Editing a helical minibinder against a TetR family regulator

The target is a TetR family regulatory protein from Alphaproteobacteria: MSRLGTGLLQEDWLHAGQDILRVEGVDGVSVKSLTDRLGVTKGSFYHHFRGLDDFLTDLANYFSGDHLSLIFDHAREEAKGDPIVELEAIRRIIEADDGYRLMSAMRAWAKSNEVAAQSIQKLDDVSRKNLVRIFKDMGFAPQDAKVRAFMVHALGVTDVDRTFPGLSYEKLQKSVLDILIS

The starting design is a 93-residue minibinder: DDDRERELEREIKRLKARIKSLARRIHFAILEITVNESKLKNTDDPAKKEKIRKKIKKLFKKLERLIKNLITLVEALKEAIEELREARRRRRR

Backbone model:
Amino acid sequence: MSRLGTGLLQEDWLHAGQDILRVEGVDGVSVKSLTDRLGVTKGSFYHHFRGLDDFLTDLANYFSGDHLSLIFDHAREEAKGDPIVELEAIRRIIEADDGYRLMSAMRAWAKSNEVAAQSIQKLDDVSRKNLVRIFKDMGFAPQDAKVRAFMVHALGVTDVDRTFPGLSYEKLQKSVLDILIS
Amino acid sequence: DDDRERELEREIKRLKARIKSLARRIHFAILEITVNESKLKNTDDPAKKEKIRKKIKKLFKKLERLIKNLITLVEALKEAIEELREARRRRRR
């Protein structure tokens, strides 16, 4: 057990925290749940962090780090100037990282934590700028592009499985994308 | 013996979750390297090129570390599964 935890970096702890956020929300993040997931002792946690509050602040900030720009940067590179391919790639990359669940947990946390709220605001700003540009690149007028970008963003925020049981989130996203690029 | 089997089952579940998480991190590290290699190719400013080269070097070091951790976890998972199988055989006898 302790050998598996030797040589942990701060980012290992932050990724474990994000995994717990995805499933249990912020209330599930504790020194015990982190150390249980990583198979290490509480002493190992305190070697990296002064306490749970310090960890939670770093966790909230970590969401809006390099990860956000990477999604959009990679989608743009993959698309090679094709805005339809770019839009599809954004959706696919977020889904592969189980990112919609993480975003949902961060939004819930943002209701009671200012650092999380700032990180979500940064996501929303980056998402808006990229999505509006993509729909403009497809040829939609500026106001129309904004409305279409809003609809794509809103779909990413919606908990489809809870609201419409039996409707595949993946199929709905693809169908909505097909409608919005028509 | 029942307690040991339940401990092993929990450990196996935990190891599988860590392996899945590392696989996602490895995937994103590869994506980040790909993006930065493309940026390097398309950037003319020597100062920007040097910053990108340093980023790529750090990303390869991160990728190597993540792969080493993945290998360690896979070996730990194999050992835990075998130990669980042995414990189950002993209880049934």

The site spans the target's N-terminal loop, an acidic helical patch (E11, D12, D19), the region around L38, and a stretch where L70, H74 and I93 sit among more acids. Binder helix 1 lies across this surface, and helix 2 meets target D66 and the N-terminal region. All structures and changes in binding here are computed predictions, with nothing measured in the lab. Each variant edits the parent, the best binder so far.

Problem: What do A17->Y and R24->L, both in helix 1, do to the starting design?

Solution: The variant is far inferior by the score. In the parent, A17 only grazes target R37, while R24 forms a salt bridge with target D19 and rests against D97, near the like-charged R22. The variant cannot be placed reliably, so its contacts are unknown. Losing a positive charge between two acids may be costly, as may crowding from tyrosine.

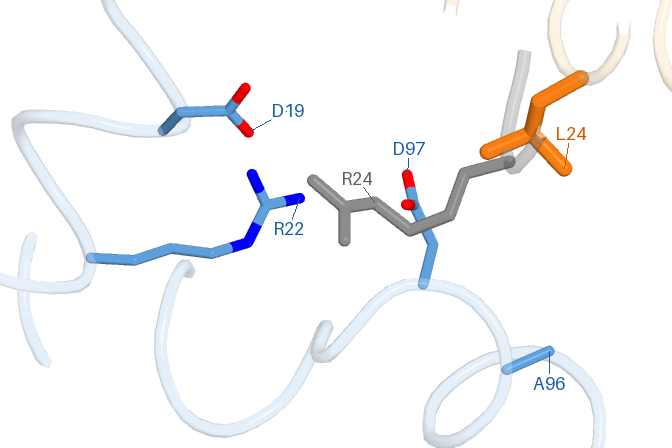
R24->L beside target D19, R22, A96 and D97, with the old side chain gray, the new one orange and target residues blue. Here and below, any dashes link polar atoms that lie close in one sampled model; the discussion ignores those that don't recur across predictions.

Problem: How do S21->N and E32->L in helix 1 fare?

Solution: They come out far behind in the prediction. S21 hydrogen-bonds to target D19, and E32 lies against target L70, close to the like-charged D66. Leucine would remove that repulsion, yet no dependable bound structure emerges. Asparagine may fit poorly where serine sat, but either edit could be responsible.

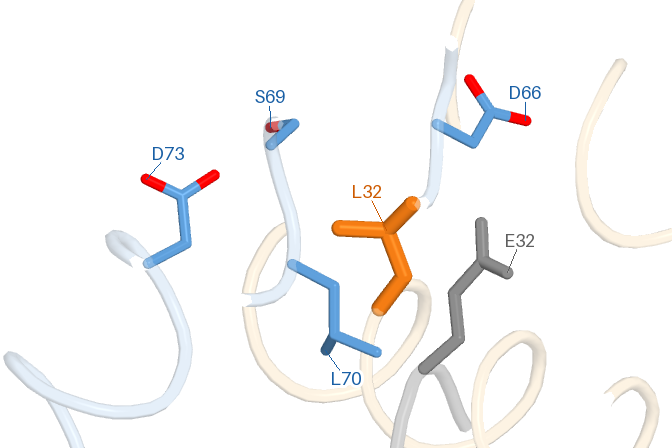
E32->L with target D66, S69, L70 and D73.

Problem: What follows from D1->S at the binder's tip and A17->G in helix 1?

Solution: The prediction is essentially level, and the parent stays. Position 1 makes no lasting target contact either way. G17 gains a backbone hydrogen bond to target R37, and binder R18 gains one to the backbone of target L4, without evident benefit.

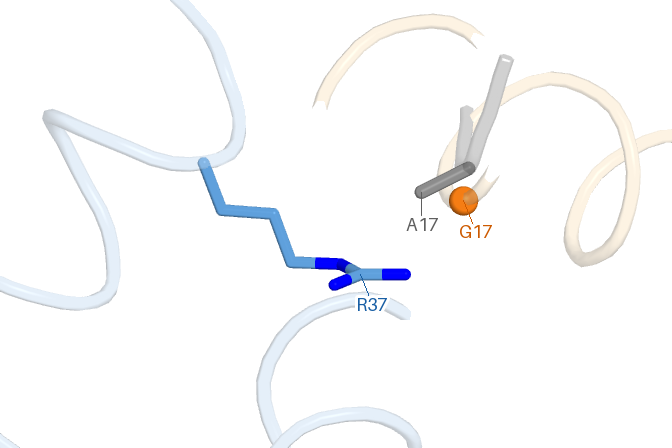
A17->G next to target R37.

Problem: What happens with R24->N in helix 1 and A76->E in helix 2?

Solution: The pair is expected to hurt, and the variant's placement is uncertain. Asparagine cannot reproduce the salt bridge from R24 to target D19, and glutamate replaces an alanine that touches target L4. Both variants lacking R24 fall behind, which suggests that its charge matters, though neither isolates it.

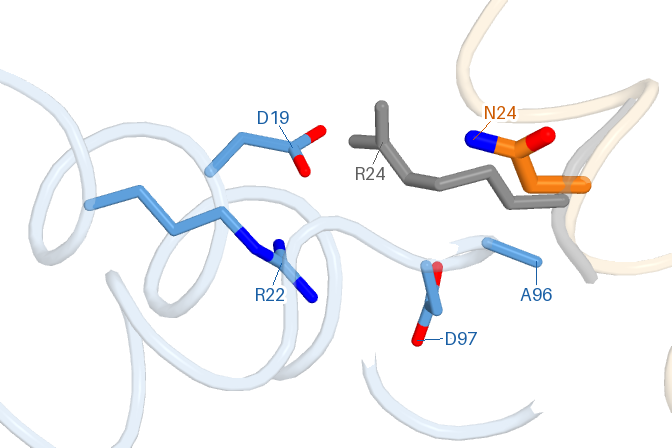
R24->N among target D19, R22, A96 and D97.

Problem: How does the binder respond to K55->E and R65->F in helix 2?

Solution: It is expected to suffer badly. K55 pairs with target D66, so glutamate there could turn attraction into repulsion. R65 bridges to target E11 and D12, touches L9 and hydrogen-bonds to the G7 backbone, and phenylalanine can make none of those polar links. Without a trustworthy model of the complex, both explanations are inferences.

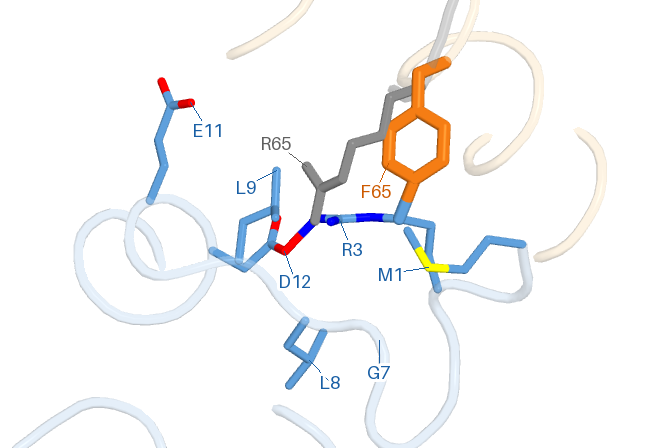
R65->F with target G7, L9, E11, D12 and their neighbors.

Problem: What comes of R25->I and S38->K in helix 1?

Solution: By the score, the result is much inferior. R25 lies against target H15 and forms salt bridges with E11 and D12, while S38 hydrogen-bonds to target E77. No convincing arrangement is found for the variant. Isoleucine probably leaves the acidic patch short of a partner, and lysine's charge, though suited to E77, does not rescue the pair.

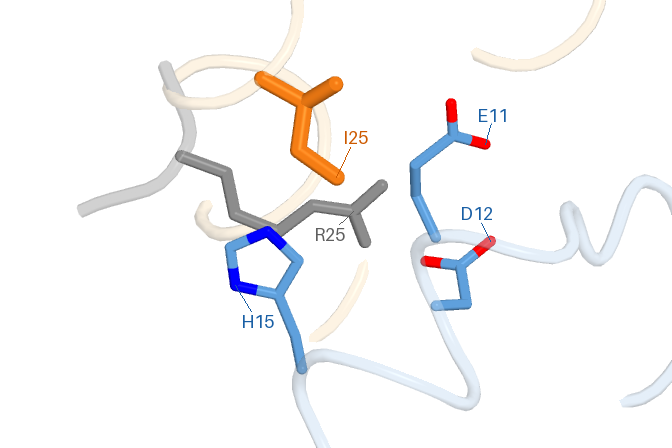
R25->I facing target E11, D12 and H15.

Problem: Where do L31->N in helix 1 and R65->K in helix 2 leave the design?

Solution: They leave it far behind in the prediction, with its position on the target unresolved. Asparagine removes the nonpolar surface that L31 presents to target H74. Lysine keeps the charge of R65 but may not reach the target's G7 backbone and both acids at once. Either loss could account for the drop.

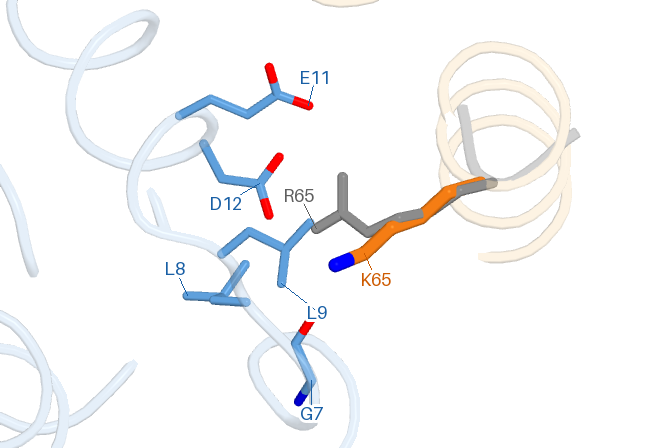
R65->K near target G7, L9, E11 and D12, with the variant overlaid on the parent's pose.

Problem: What is the effect of R18->W in helix 1 and A76->D in helix 2?

Solution: The variant is far superior by the score and becomes the parent. R18 touched target L38 and hydrogen-bonded to its backbone, whereas the broad ring of W18 lies against target S2, L4, L8 and L38. D76 trades alanine's contact with target L4 for a salt bridge to R3. Binder N69 and T72 also settle against target L4 and R3, respectively. Together the edits appear to grip the N-terminal loop from both helices, though their shares cannot be separated.

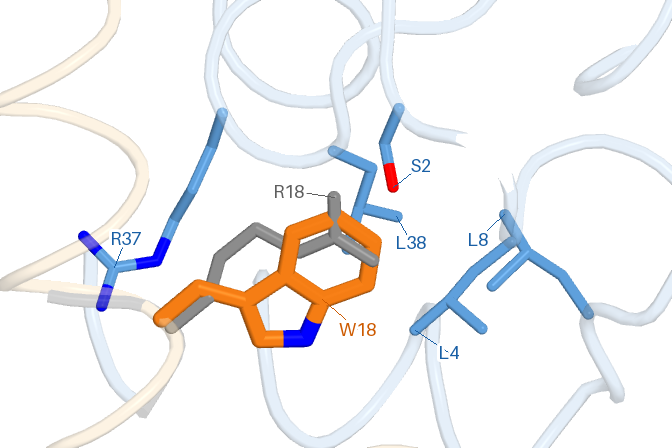
R18->W with target S2, L4, L8, R37 and L38.

Problem: How do V35->P in helix 1 and N69->S in helix 2 compare with this parent?

Solution: They are expected to hurt greatly. V35 touches target L70, D73 and H74, and proline keeps only the latter two. S69 still meets target L4. Binder L31 gains a backbone hydrogen bond to target H74, but W18 loses target S2. Proline lacks the amide hydrogen a helix needs, so distortion of helix 1 is a plausible cause.

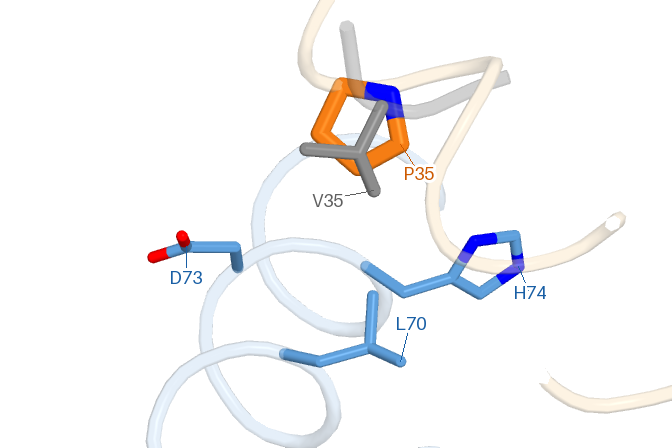
V35->P against target L70, D73 and H74.

Problem: What do I30->K and K41->R in helix 1 bring?

Solution: This variant comes out ahead in the prediction, so both edits are carried forward. Neither original residue holds a steady contact with the target, nor does K30. R41 just brushes target E77, and binder F28 loses its contact with target I71. Added positive charge may suit this acidic surface, but the contacts do not explain the gain.

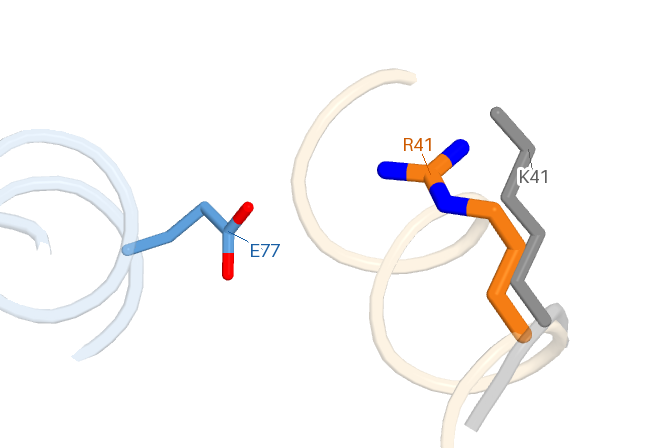
K41->R near target E77.

Problem: How does the parent take R65->Y and K68->N in helix 2?

Solution: The score scarcely moves, and neither edit is kept. Y65 gives up arginine's salt bridges, but preserves the hydrogen bond to the target's G7 backbone and the contact with L9. It also rests on target D12 and hydrogen-bonds to it. Position 68 stays clear of the target. Hydrogen bonding thus seems able to stand in for charge at 65.

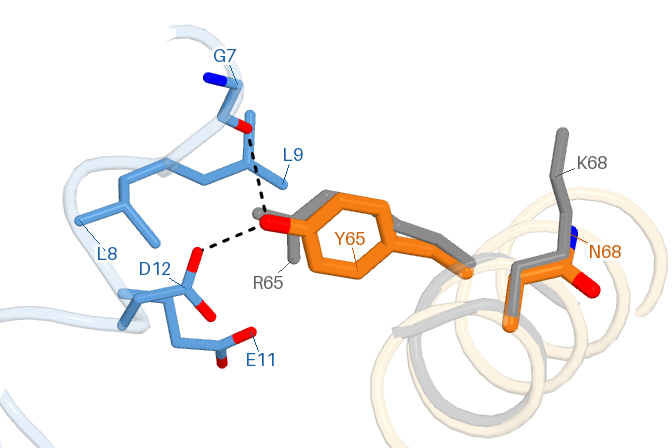
R65->Y and K68->N, with target G7, L8, L9, E11 and D12.

Problem: What results from W18->M in helix 1 and E79->D in helix 2?

Solution: The variant ties with the parent in the prediction and is set aside. M18 keeps target L38 and adds R37, but loses S2, L4 and L8. D79 retains the salt bridge that E79 makes with target R3, and binder R14 gains a hydrogen bond to the target's R37 backbone. Tryptophan's wider reach therefore looks dispensable in this setting.

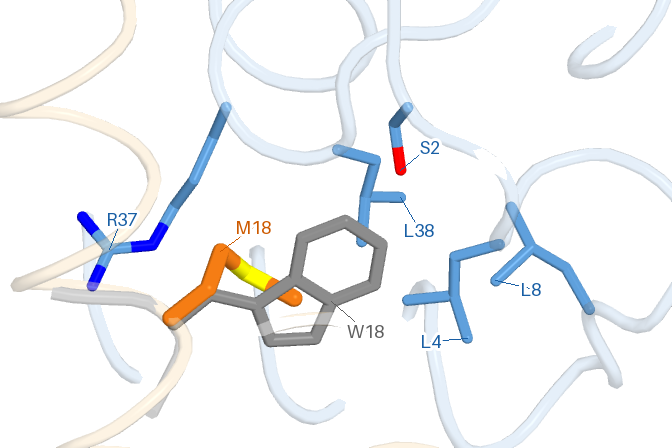
W18->M with target S2, L4, L8, R37 and L38.

Problem: What about F28->Y and L31->M in helix 1?

Solution: They are expected to make little difference, so the parent stands. Y28 keeps target L70 and D97 while exchanging I93 for H67. M31 holds target H74 and extends to L70 and I93, perhaps covering what the ring leaves. This patch seems to accept more than one bulky, largely nonpolar pairing.

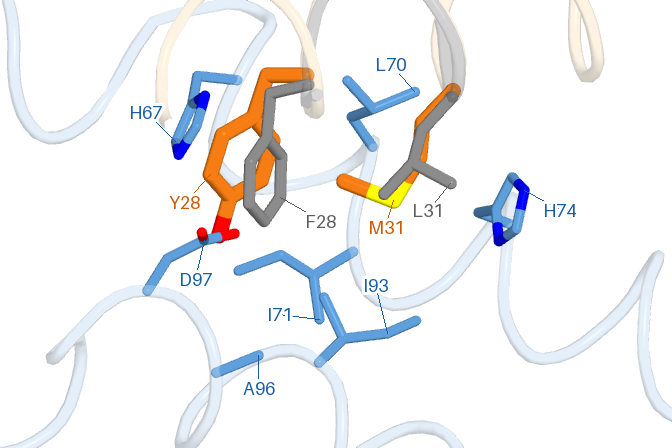
F28->Y and L31->M among target H67, L70, H74, I93 and D97.

Problem: How does R65->Y fare alongside D76->E in helix 2?

Solution: By the score it is on a par with the parent, which is retained. Y65 again engages target G7, L9 and D12. E76 keeps the salt bridge to target R3, lies against S2 and R3, and hydrogen-bonds to S2 and the R3 backbone, all without a predicted gain. Since glutamate is tolerated here, the earlier setback with A76->E more likely stems from R24->N, although the parents differ.

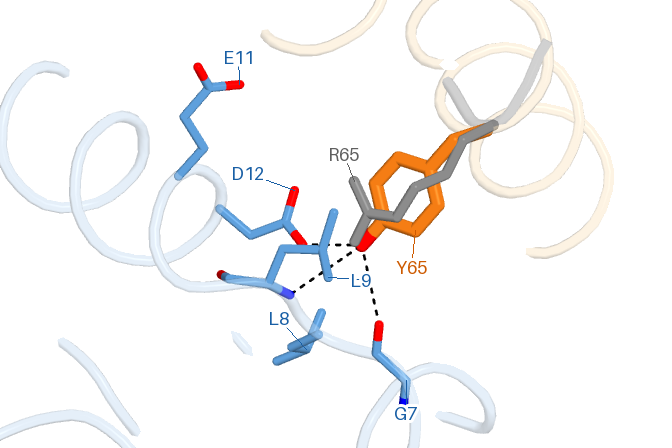
R65->Y beside target G7, L8, L9, E11 and D12.

Problem: What do S21->K in helix 1 and E75->Y in helix 2 do?

Solution: The variant falls far behind in the prediction. K21 replaces serine's hydrogen bond to target D19 with salt bridges to D19 and D97, but approaches the positive R22, and binder R24 loses its own bridge to D19. Y75 forfeits the salt bridge to target R3, and binder W18 slips off target S2. Lysine may simply displace a useful neighbor while the hold on the loop loosens.

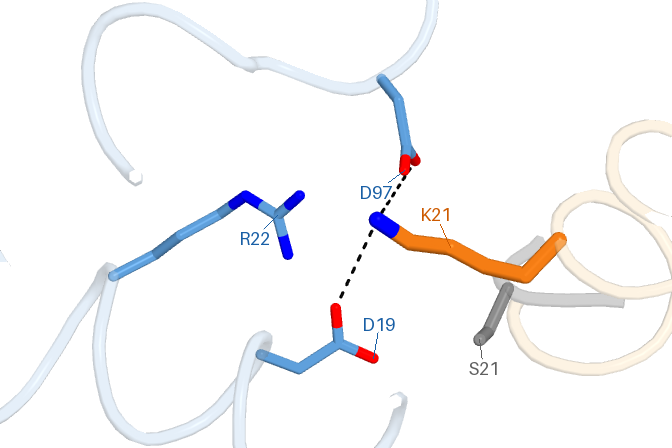
S21->K with target D19, R22 and D97.

The best design overall carries R18->W, I30->K, K41->R and A76->D. It is far superior to the start by the score, and its interface is predicted with confidence: DDDRERELEREIKRLKAWIKSLARRIHFAKLEITVNESKLRNTDDPAKKEKIRKKIKKLFKKLERLIKNLITLVEDLKEAIEELREARRRRRR

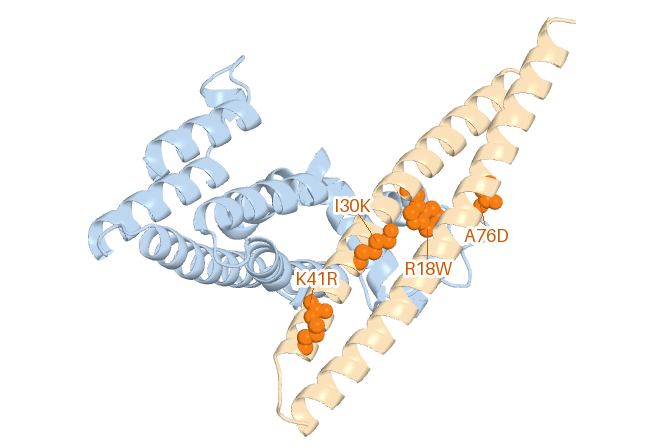
The final complex, with the target pale blue, the binder pale orange and side chains that differ from the start as orange spheres.

The predictions favor a binder that answers the target's acids with positive side chains: R24 for D19, R25 and K62 for the E11 and D12 patch, K39 for D73 and K55 for D66. Binder position 65 accepts arginine or tyrosine, both of which hydrogen-bond to the target's G7 backbone. Serines at binder positions 21 and 38 supply compact hydrogen bonds to target D19 and E77.

The target's N-terminal loop calls for different chemistry. Its R3 is met by acids at binder positions 75, 76 and 79, with either aspartate or glutamate serving at the latter two. Nearby, target L38 suits tryptophan or methionine at binder position 18. The target surface around L70, H74 and I93 favors an aromatic ring at binder position 28, leucine or methionine at 31 and valine at 35.

The predictions argue against removing R24 or R25, reversing the charge at 55, enlarging S21, making position 31 polar or putting proline in helix 1. Each warning rests on paired edits, so the blame is inferred. Extra contacts alone are not expected to be enough, since several variants gain them without coming out ahead.